Client: My target is a phosphoglycolate phosphatase from Eubacteriaceae, or possibly one domain of it.

Its sequence is: MAIELVIFDLDGTLIASLEGIQYSMNKILNEHSLPLHSLEEYRLFVGKGLKNLVFESLPENKRSDEDIDYFYKIMMETYDANYDKYMRLYDGVAELLDYLVDNDYKIAVNTNKNHYITQKIAKAYLNDWPFTTIIGSDFGFEKKPDPAAAIHIARQAGVDLKRCLYVGDTGVDIQTAQNAGMTPVSVTWGFRKKQELEPFNPPYWIDKPSELINVIKSLDH

My starting 94-residue minibinder is: HLTLEEMIDLFAEALEELEELIEELEDDLTESEVRKFKTELDEHQFMLDFFQKAKEEGKSRPEEDKEIIDSFIEAVDVIMERIREQAEENRKKQ

Backbone model:
């Protein structure tokens, strides 16, 4: 069936954000004399939402509900002040988005990143393209891999689920697409290595953004 | 044409309506569903407080913040629709 909507994950798919996340969270940890984490550790913490990243970043004796709420508030403020440090679109993403818009494909974002921060990043980095919907985790739906937000995005766009591609860099994204009845496309340039994604049996792999165009054309039959 | 303060007030009003709807339909929802929707209410209340604090501290970005608040008001409408749909679905199972 012809594709009409492409839904993207944000971090690790459109935006190279890992160093920025590490910068903000390690700044907070350092200011509170708590153990810092490597970039590789943050790579594993990302994908289940900002509150979960805060939880995983904290030592076990700092993981009460009150601790999580406290550090989450500070992380919201710190990340809001510093979200544009060490962030960029991945190479080829802008050209892909240009192609999609020029050829009348609808584009959207579905991320487990906090909705407020997602909107800030979208204004700073994605404002040149007419995304139909950009939704973070606390918009009003269950987090991925629950498909509710993805299904809502398709409804808002007036597009059948089988005409949607779901492009992401993690197993959560593959599961979200499968749960929504959409076609997953797995990128290899993000936060998860190909070997980490193979158990999810993704039907399509792309090594650079322009290869999505080939996938779209292969499905137009 | 709304000011940032007026947008914050609209968001607060939307959250009051959401809270009232949860209470109104509580008997048509499971305990798990009520807890879920109350969590969603609390998450949005956190964001309202965040915008109010930023304004009080002179850290607001009014035009940008108004756009984001508008998206949260839309989110509250989505949550309210989901509550009504779930309550109706549960009544039909009677």
């Amino acid at each position: 069936m012809a594709i009409e909507l492409v839904i993207f994950d944000l971090d690790g798919t459109l935006i190279a954000s890992l160093e920025g996340i590490q910068y903000s969270m390690n700044k907070i940890l350092n200011e509170h004399s708590l153990p810092l984490h490597s970039l590789e550790e943050y790579r594993l913490f990302v994908g289940k939402g900002l509150k979960n990243l805060v939880f995983e970043s904290l030592p076990e004796n700092k993981r009460s509900d009150e601790d999580i709420d406290y550090f989450y508030k500070i992380m919201m403020e710190t990340y809001d002040a510093n979200y544009d440090k060490y962030m960029r679109l991945y190479d080829g993403v802008a050209e892909l988005l240009d192609y999609l818009v020029d050829n009348d494909y609808k584009i959207a974002v579905n991320t487990n990143k906090n909705h407020y921060i997602t909107q800030k990043i979208a204004k700073a980095y994605l404002n040149d393209w007419p995304f139909t919907t950009i939704i973070g985790s606390d918009f009003g739906f269950e987090k991925k891999p629950d498909p509710a937000a993805a299904i809502h995005i398709a409804r808002q766009a007036g597009v059948d689920l089988k005409r949607c591609l779901y492009v992401g860099d993690t197993g959560v994204d593959i599961q979200t697409a499968q749960n929504a009845g959409m076609t997953p496309v797995s990128v290899t340039w993000g936060f998860r290595k190909k070997q980490e994604l193979e158990p999810f049996n993704p039907p399509y792999w792309i090594d650079k953004p322009s290869e999505l165009i080939n996938v779209i054309k292969s499905l137009d039959h | 044409h709304l000011t940032l303060e007026e947008m914050i007030d609209l968001f607060a009003e939307a959250l009051e309506e959401l809270e009232e709807l949860i209470e109104e339909l509580e008997d048509d929802l499971t305990e798990s569903e009520v807890r879920k929707f109350k969590t969603e209410l609390d998450e949005h209340q956190f964001m309202l407080d965040f915008f109010q604090k930023a304004k009080e501290e002179g850290k607001s970005r009014p035009e940008e913040d108004k756009e984001i608040i508008d998206s949260f008001i839309e989110a509250v409408d989505v949550i309210m629709e989901r509550i009504r749909e779930q309550a109706e679905e549960n009544r039909k199972k009677q």

What is the site like?

Consultant: The binder's second and third helices face a helical patch around target M76 and Y116, bordered by charged residues, and a target loop that includes D138 through E142. The structures are modelled, so every effect on binding here is a prediction rather than a measurement.

Client: The first candidate is F50→T/A75→Y. Binder F50, in helix 2, rests against target M76, E77 and Y116, and A75, in helix 3, against target F139. Would you predict a stronger or weaker binder?

Consultant: Much weaker, so the starting design stays. No reliable bound arrangement emerges. Lost aromatic contact or crowding at the loop could be responsible.

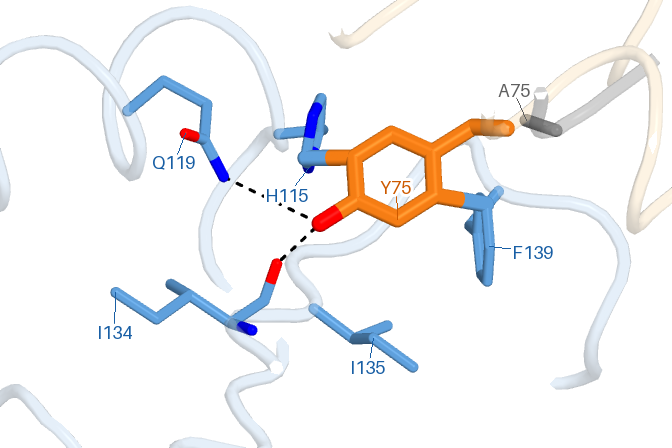
A75→Y near target H115, I135 and F139, with the old side chain gray, the new one orange and target residues blue. In every panel, a dashed line is a polar contact in that particular model; only those that persist from model to model count as bonds in the text.

Client: Binder F72, in helix 3, touches target H115 and Y116. Is the predicted effect of F72→Y on affinity positive, negative or null?

Consultant: Positive, and the edit is kept. The ring retains those neighbours and reaches target D138, with hydrogen bonds to D138 and the Y116 backbone. These probably outweigh the loss of binder H44's bond to the target F139 backbone.

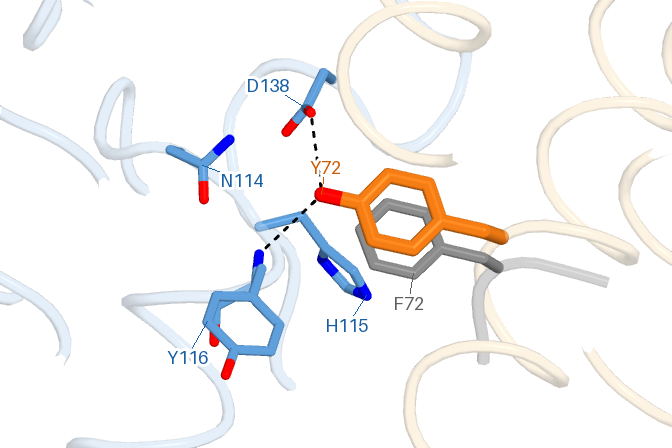
F72→Y beside target N114, H115, Y116 and D138.

Client: I'm considering ordering K53→Y/R82→E. Binder K53 forms a salt bridge with target E77, while R82 pairs with target E142 and bonds to the G140 backbone. Should it bind better or worse than the best design so far?

Consultant: Far worse, by prediction. The tyrosine still touches target E77, but the glutamate only grazes G140. Losing the salt bridges to these acidic residues is the likely cost.

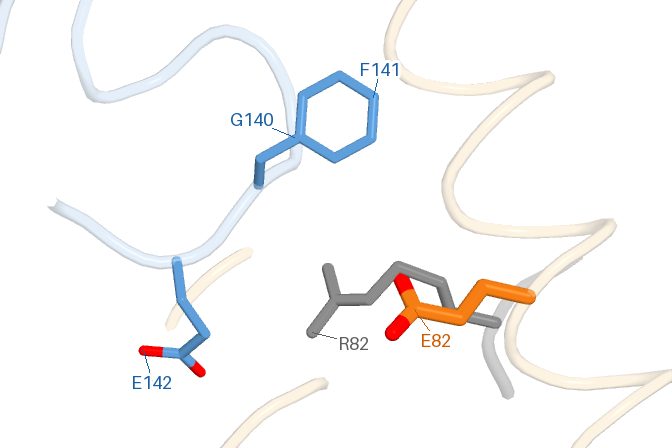
R82→E beside target G140, F141 and E142.

Client: Take F50→Y/Y72→R. Binder F50 covers target M76, E77, D80 and Y116, and binder Y72 bonds to target Y116 and D138. Does the modelled candidate hold on as well as before?

Consultant: No, far less well, with no dependable placement to inspect. Both positions may be sensitive to changes in their aromatic side chains, but the effects can't be separated.

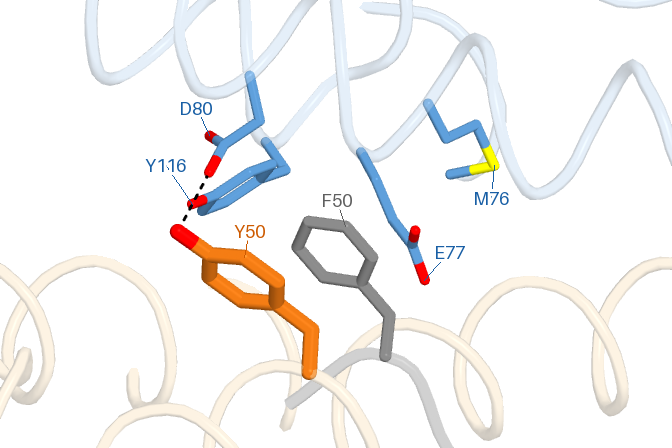
F50→Y beside target M76, E77, D80 and Y116.

Client: In helix 3, binder A75 touches target F139, and V78 touches target G140 and F141. Is A75→R/V78→M expected to increase affinity?

Consultant: No, a large decrease is expected. The arginine bonds to the backbone of target F139 and G140, and the methionine reaches H152. However, binder Y72 loses its bond to target D138 and its packing against Y116, suggesting that the longer side chains disturb the neighbouring fit.

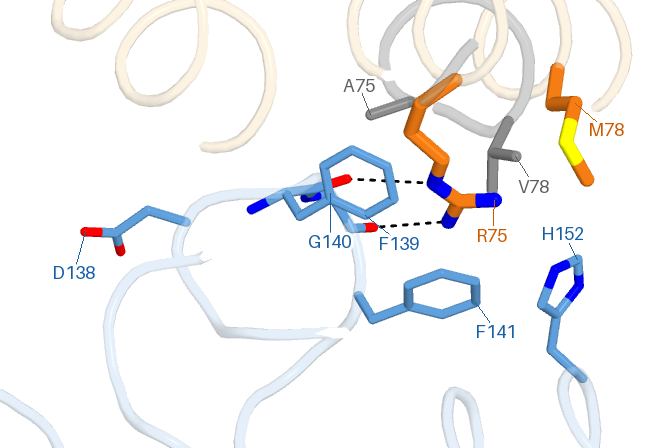
A75→R/V78→M beside target F139, G140, F141 and H152.

Client: Binder R61, in a loop, now bonds to target Y83 and lies near K120, while binder Y72 sits against target H115, Y116 and D138. Is R61→V/Y72→K predicted to bind more tightly than the best design so far?

Consultant: No, much less tightly. The valine makes no lasting contact, and binder E64 loses its salt bridge to target K120. The lysine pairs with target D138, but that may be a poor substitute for the ring's packing.

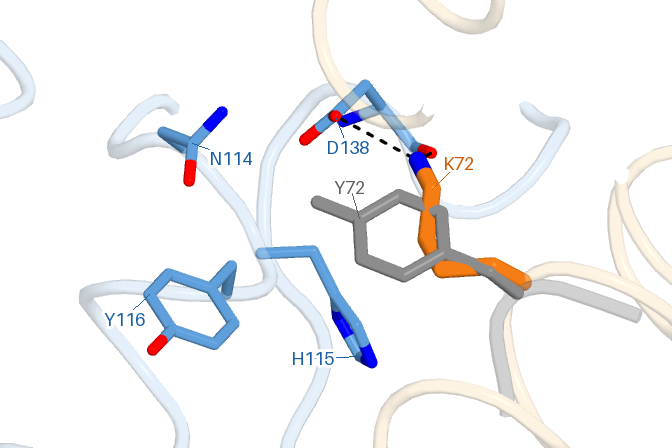
Y72→K beside target H115, Y116 and D138.

Client: Binder H44, in helix 2, bonds to the target D138 backbone, and D65, in helix 3, just brushes target Y116. With H44→F/D65→E, would you predict a stronger or weaker binder?

Consultant: Neither; it is comparable and isn't kept. The phenylalanine skims the target loop, and the glutamate remains marginal. New contacts from binder E40 and E43 may offset the lost hydrogen bond.

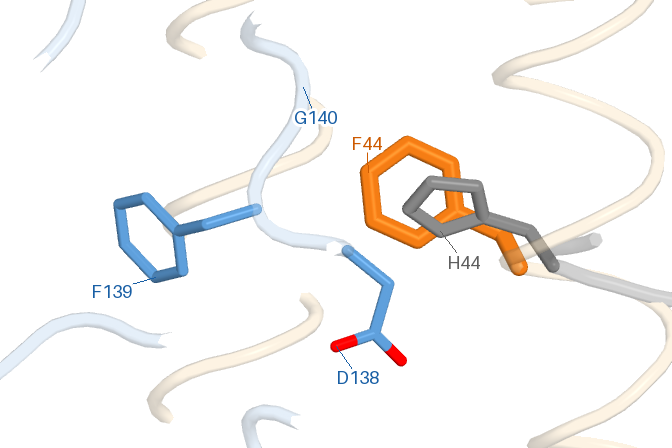
H44→F beside target D138, F139 and G140.

Client: Binder E64, in helix 3, pairs with target K120, and binder Y72 bonds to target Y116 and D138. Is the computed effect of E64→M/Y72→F positive, negative or null?

Consultant: Strongly negative. The methionine leans on target K123, and the phenylalanine touches H115 and Y116 without hydrogen bonds. Removing the hydroxyl reverses an earlier gain, and the missing salt bridge may add to the loss.

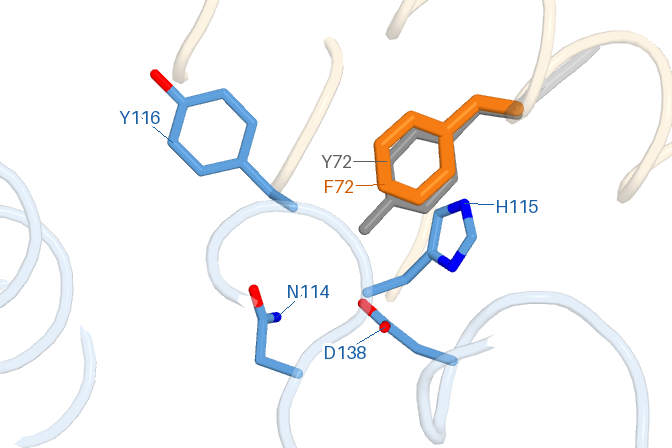
Y72→F beside target H115, Y116 and D138.

Client: Suppose I order E40→L/A54→K, both in helix 2. Binder E40 sits near the similarly charged target E142, and A54 has no regular partner. Is predicted binding better or worse?

Consultant: Better, and both edits carry forward. The leucine lies against target G140 and F141. The lysine pairs with target D80 and bonds to Y116, despite nearby K120. Relieved repulsion and new contacts could both help, so neither edit gets sole credit.

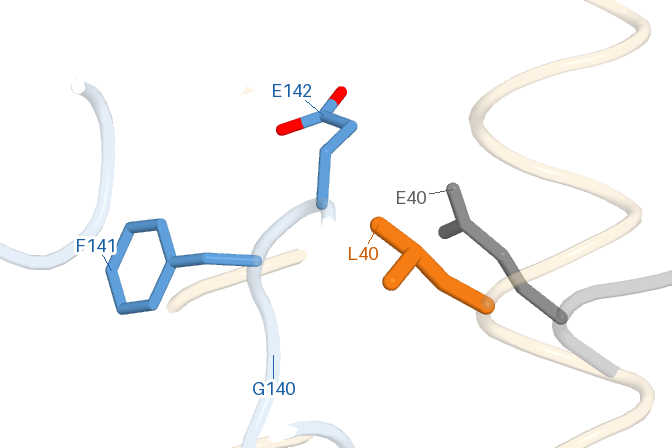
E40→L beside target G140, F141 and E142.

Client: Binder T3 lies in a loop without lasting target contact. Does the modelled T3→S candidate hold on as well as before?

Consultant: Yes, about as well, and T3 stays. Serine doesn't engage the target either, which probably explains it.

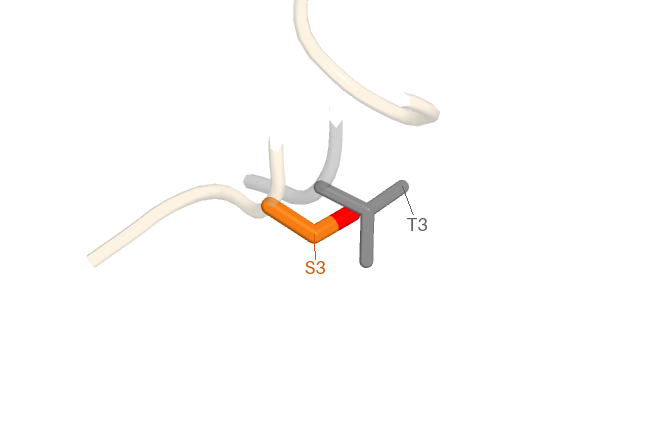
T3→S, with no target residue close enough to draw.

Client: Binder K36, in helix 2, forms a salt bridge with target E142, and A75 touches target F139. Is K36→E/A75→H expected to increase affinity?

Consultant: No, a large decrease is expected. The histidine meets target H115 and F139 and bonds to the D138 backbone. But the glutamate faces target E142, which also loses its bridge to binder R82. Repulsion and crowding are both plausible causes.

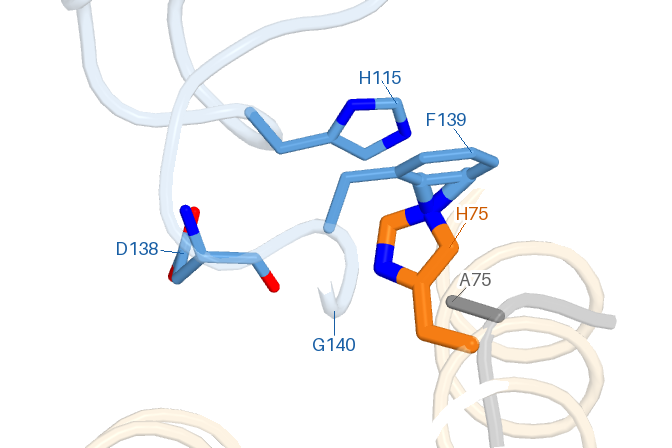
A75→H beside target H115, D138, F139 and G140.

Client: From those same contacts with target E142 and F139, is K36→R/A75→G predicted to bind more tightly than the best design so far?

Consultant: Yes, more tightly, and both edits are kept. The arginine rests against target E142 without a salt bridge, and the glycine scarcely meets the loop. Binder V78 trades target H152 for F139. Less bulk may let the helix settle better, though the contacts don't clearly explain the gain.

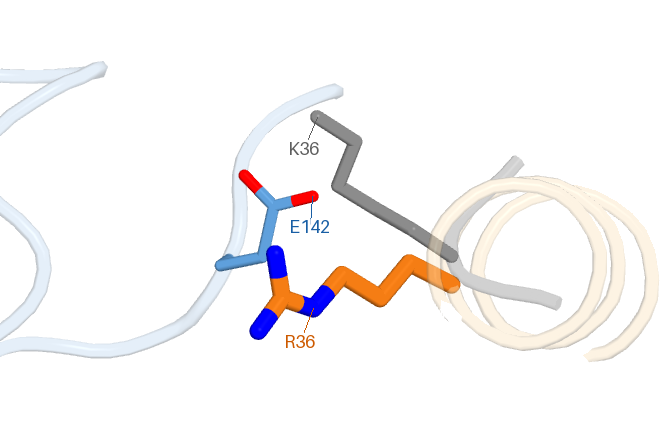
K36→R beside target E142.

Client: Binder E67, in helix 3, forms a salt bridge with target K123. Would you expect E67→D to give a stronger or weaker binder?

Consultant: Neither; the prediction is comparable, so E67 stays. The shorter aspartate loses regular contact, suggesting that this bridge contributes little.

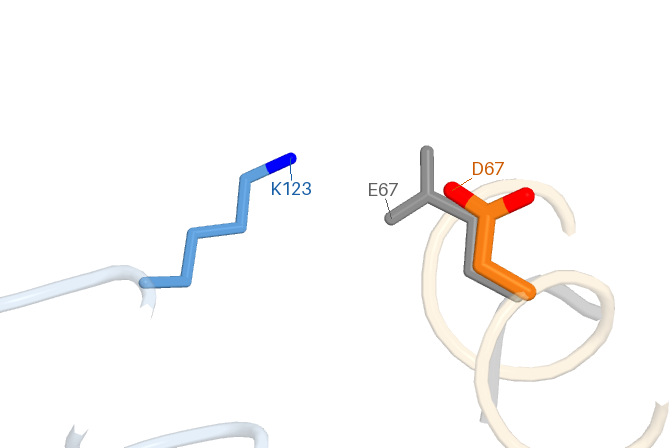
E67→D beside target K123.

Client: Binder H44 bonds to the backbone of target D138 and F139, and E64 pairs with target K120. Is the predicted effect of H44→Y/E64→W positive, negative or null?

Consultant: Negative. The tyrosine touches target F139 and bonds to its backbone, while the tryptophan spreads over Y83, K120 and K123. The added surface apparently fails to repay the lost salt bridge and D138 bond.

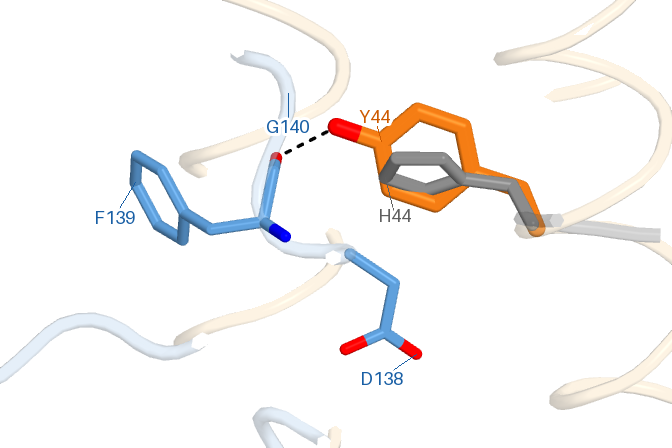
H44→Y beside target D138, F139 and G140.

Client: I'm weighing K54→T/G75→F. Binder K54 engages target D80 and Y116, while G75 hardly reaches target F139 and G140. Should binding be better or worse?

Consultant: It is predicted to drop sharply. The threonine loses contact. The phenylalanine nestles among target I135, F139, F141 and H152, but binder H44 loses its backbone bonds and L40 leaves target F141. Bulk here may displace the neighbours, compounding the loss of the lysine.

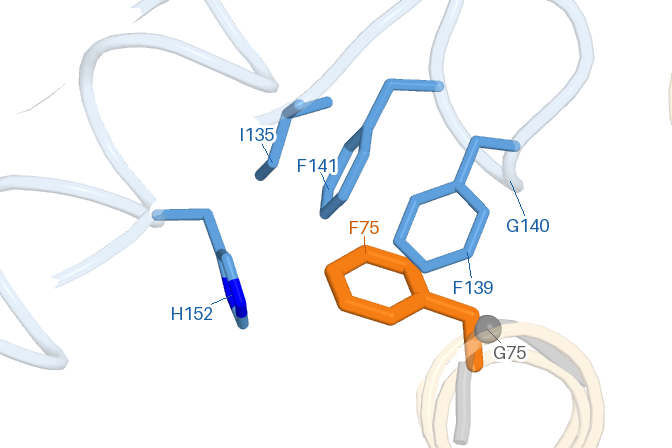
G75→F beside target I135, F139, F141 and H152.

Client: Binder L40 lies against target G140 and F141. Is the L40→M candidate expected to hold on as well as before?

Consultant: Yes, about as well, and L40 stays. Methionine keeps those contacts and adds target E142, while binder H44 loses its bond to target D138. Either hydrophobic side chain seems to suit this spot.

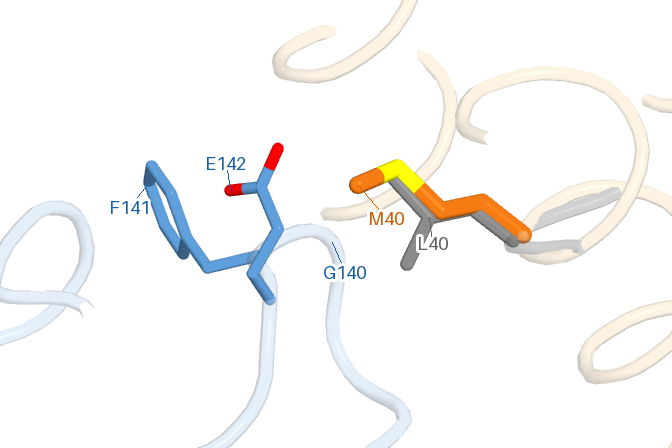
L40→M beside target G140, F141 and E142.

Client: In helix 2, binder F46 covers target Y72, K73 and M76, and M47 touches target M76 and Y116. Is F46→Q/M47→Y expected to increase affinity?

Consultant: No, a decrease is expected. The tyrosine keeps the methionine's partners and bonds to target N114 and D138, but the glutamine only brushes target Y72. Binder E43 also loses its salt bridge to target K143. Those losses probably outweigh the new bonds.

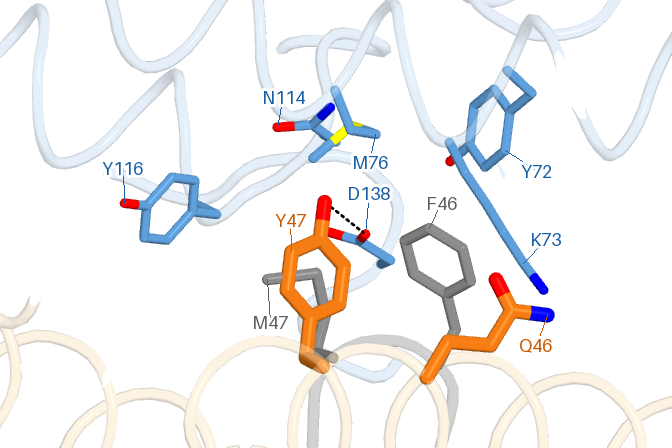
F46→Q/M47→Y beside target Y72, M76, N114, Y116 and D138.

Client: Binder E74, in helix 3, rests on target F139. Is E74→Q predicted to bind more tightly than the best design so far?

Consultant: No, about as tightly, so E74 stays. Glutamine makes only glancing contact with target F139, suggesting that the original contact matters little.

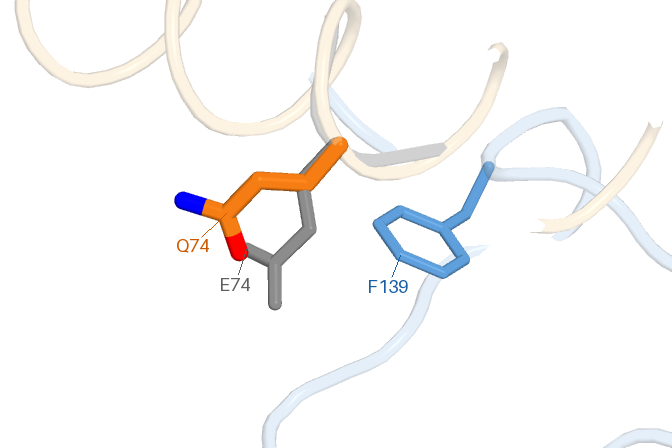
E74→Q beside target F139.

Client: Which design is best overall?

Consultant: The one carrying K36→R/E40→L/A54→K/F72→Y/A75→G, which is predicted to bind far better than the start.

Its sequence is: HLTLEEMIDLFAEALEELEELIEELEDDLTESEVRRFKTLLDEHQFMLDFFQKKKEEGKSRPEEDKEIIDSYIEGVDVIMERIREQAEENRKKQ

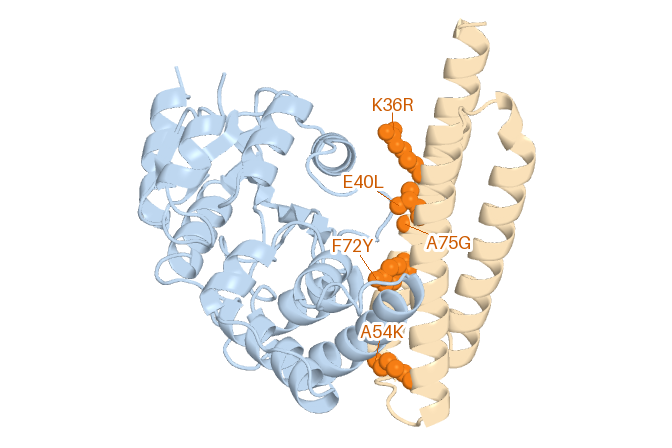
The final complex, with the target pale blue, the binder pale orange and side chains that differ from the start as orange spheres.

Client: What does this target want from a binder?

Consultant: The predictions most clearly favor tyrosine at binder position 72, combining ring packing with hydrogen bonds to target Y116 and D138. It is the only gain traced to a single edit. They also favor keeping binder F46, M47 and F50 as a hydrophobic cover around target M76, with leucine or methionine at 40 against the target loop.

The evidence on charge comes mostly from paired edits. It favors positive side chains at binder 36 and 82 near target E142, and at 53 and 54 near target E77 and D80, with glutamate at 64 facing target K120. Binder 3, 67 and 74 tolerate conservative edits.

The predictions favor keeping binder 75 tiny, since every candidate with a bulky residue there fares far worse, although each carries another edit. They argue against placing acids near target E142, stripping aromatic rings from the central interface, and adding contacts at the expense of the neighbours' fit.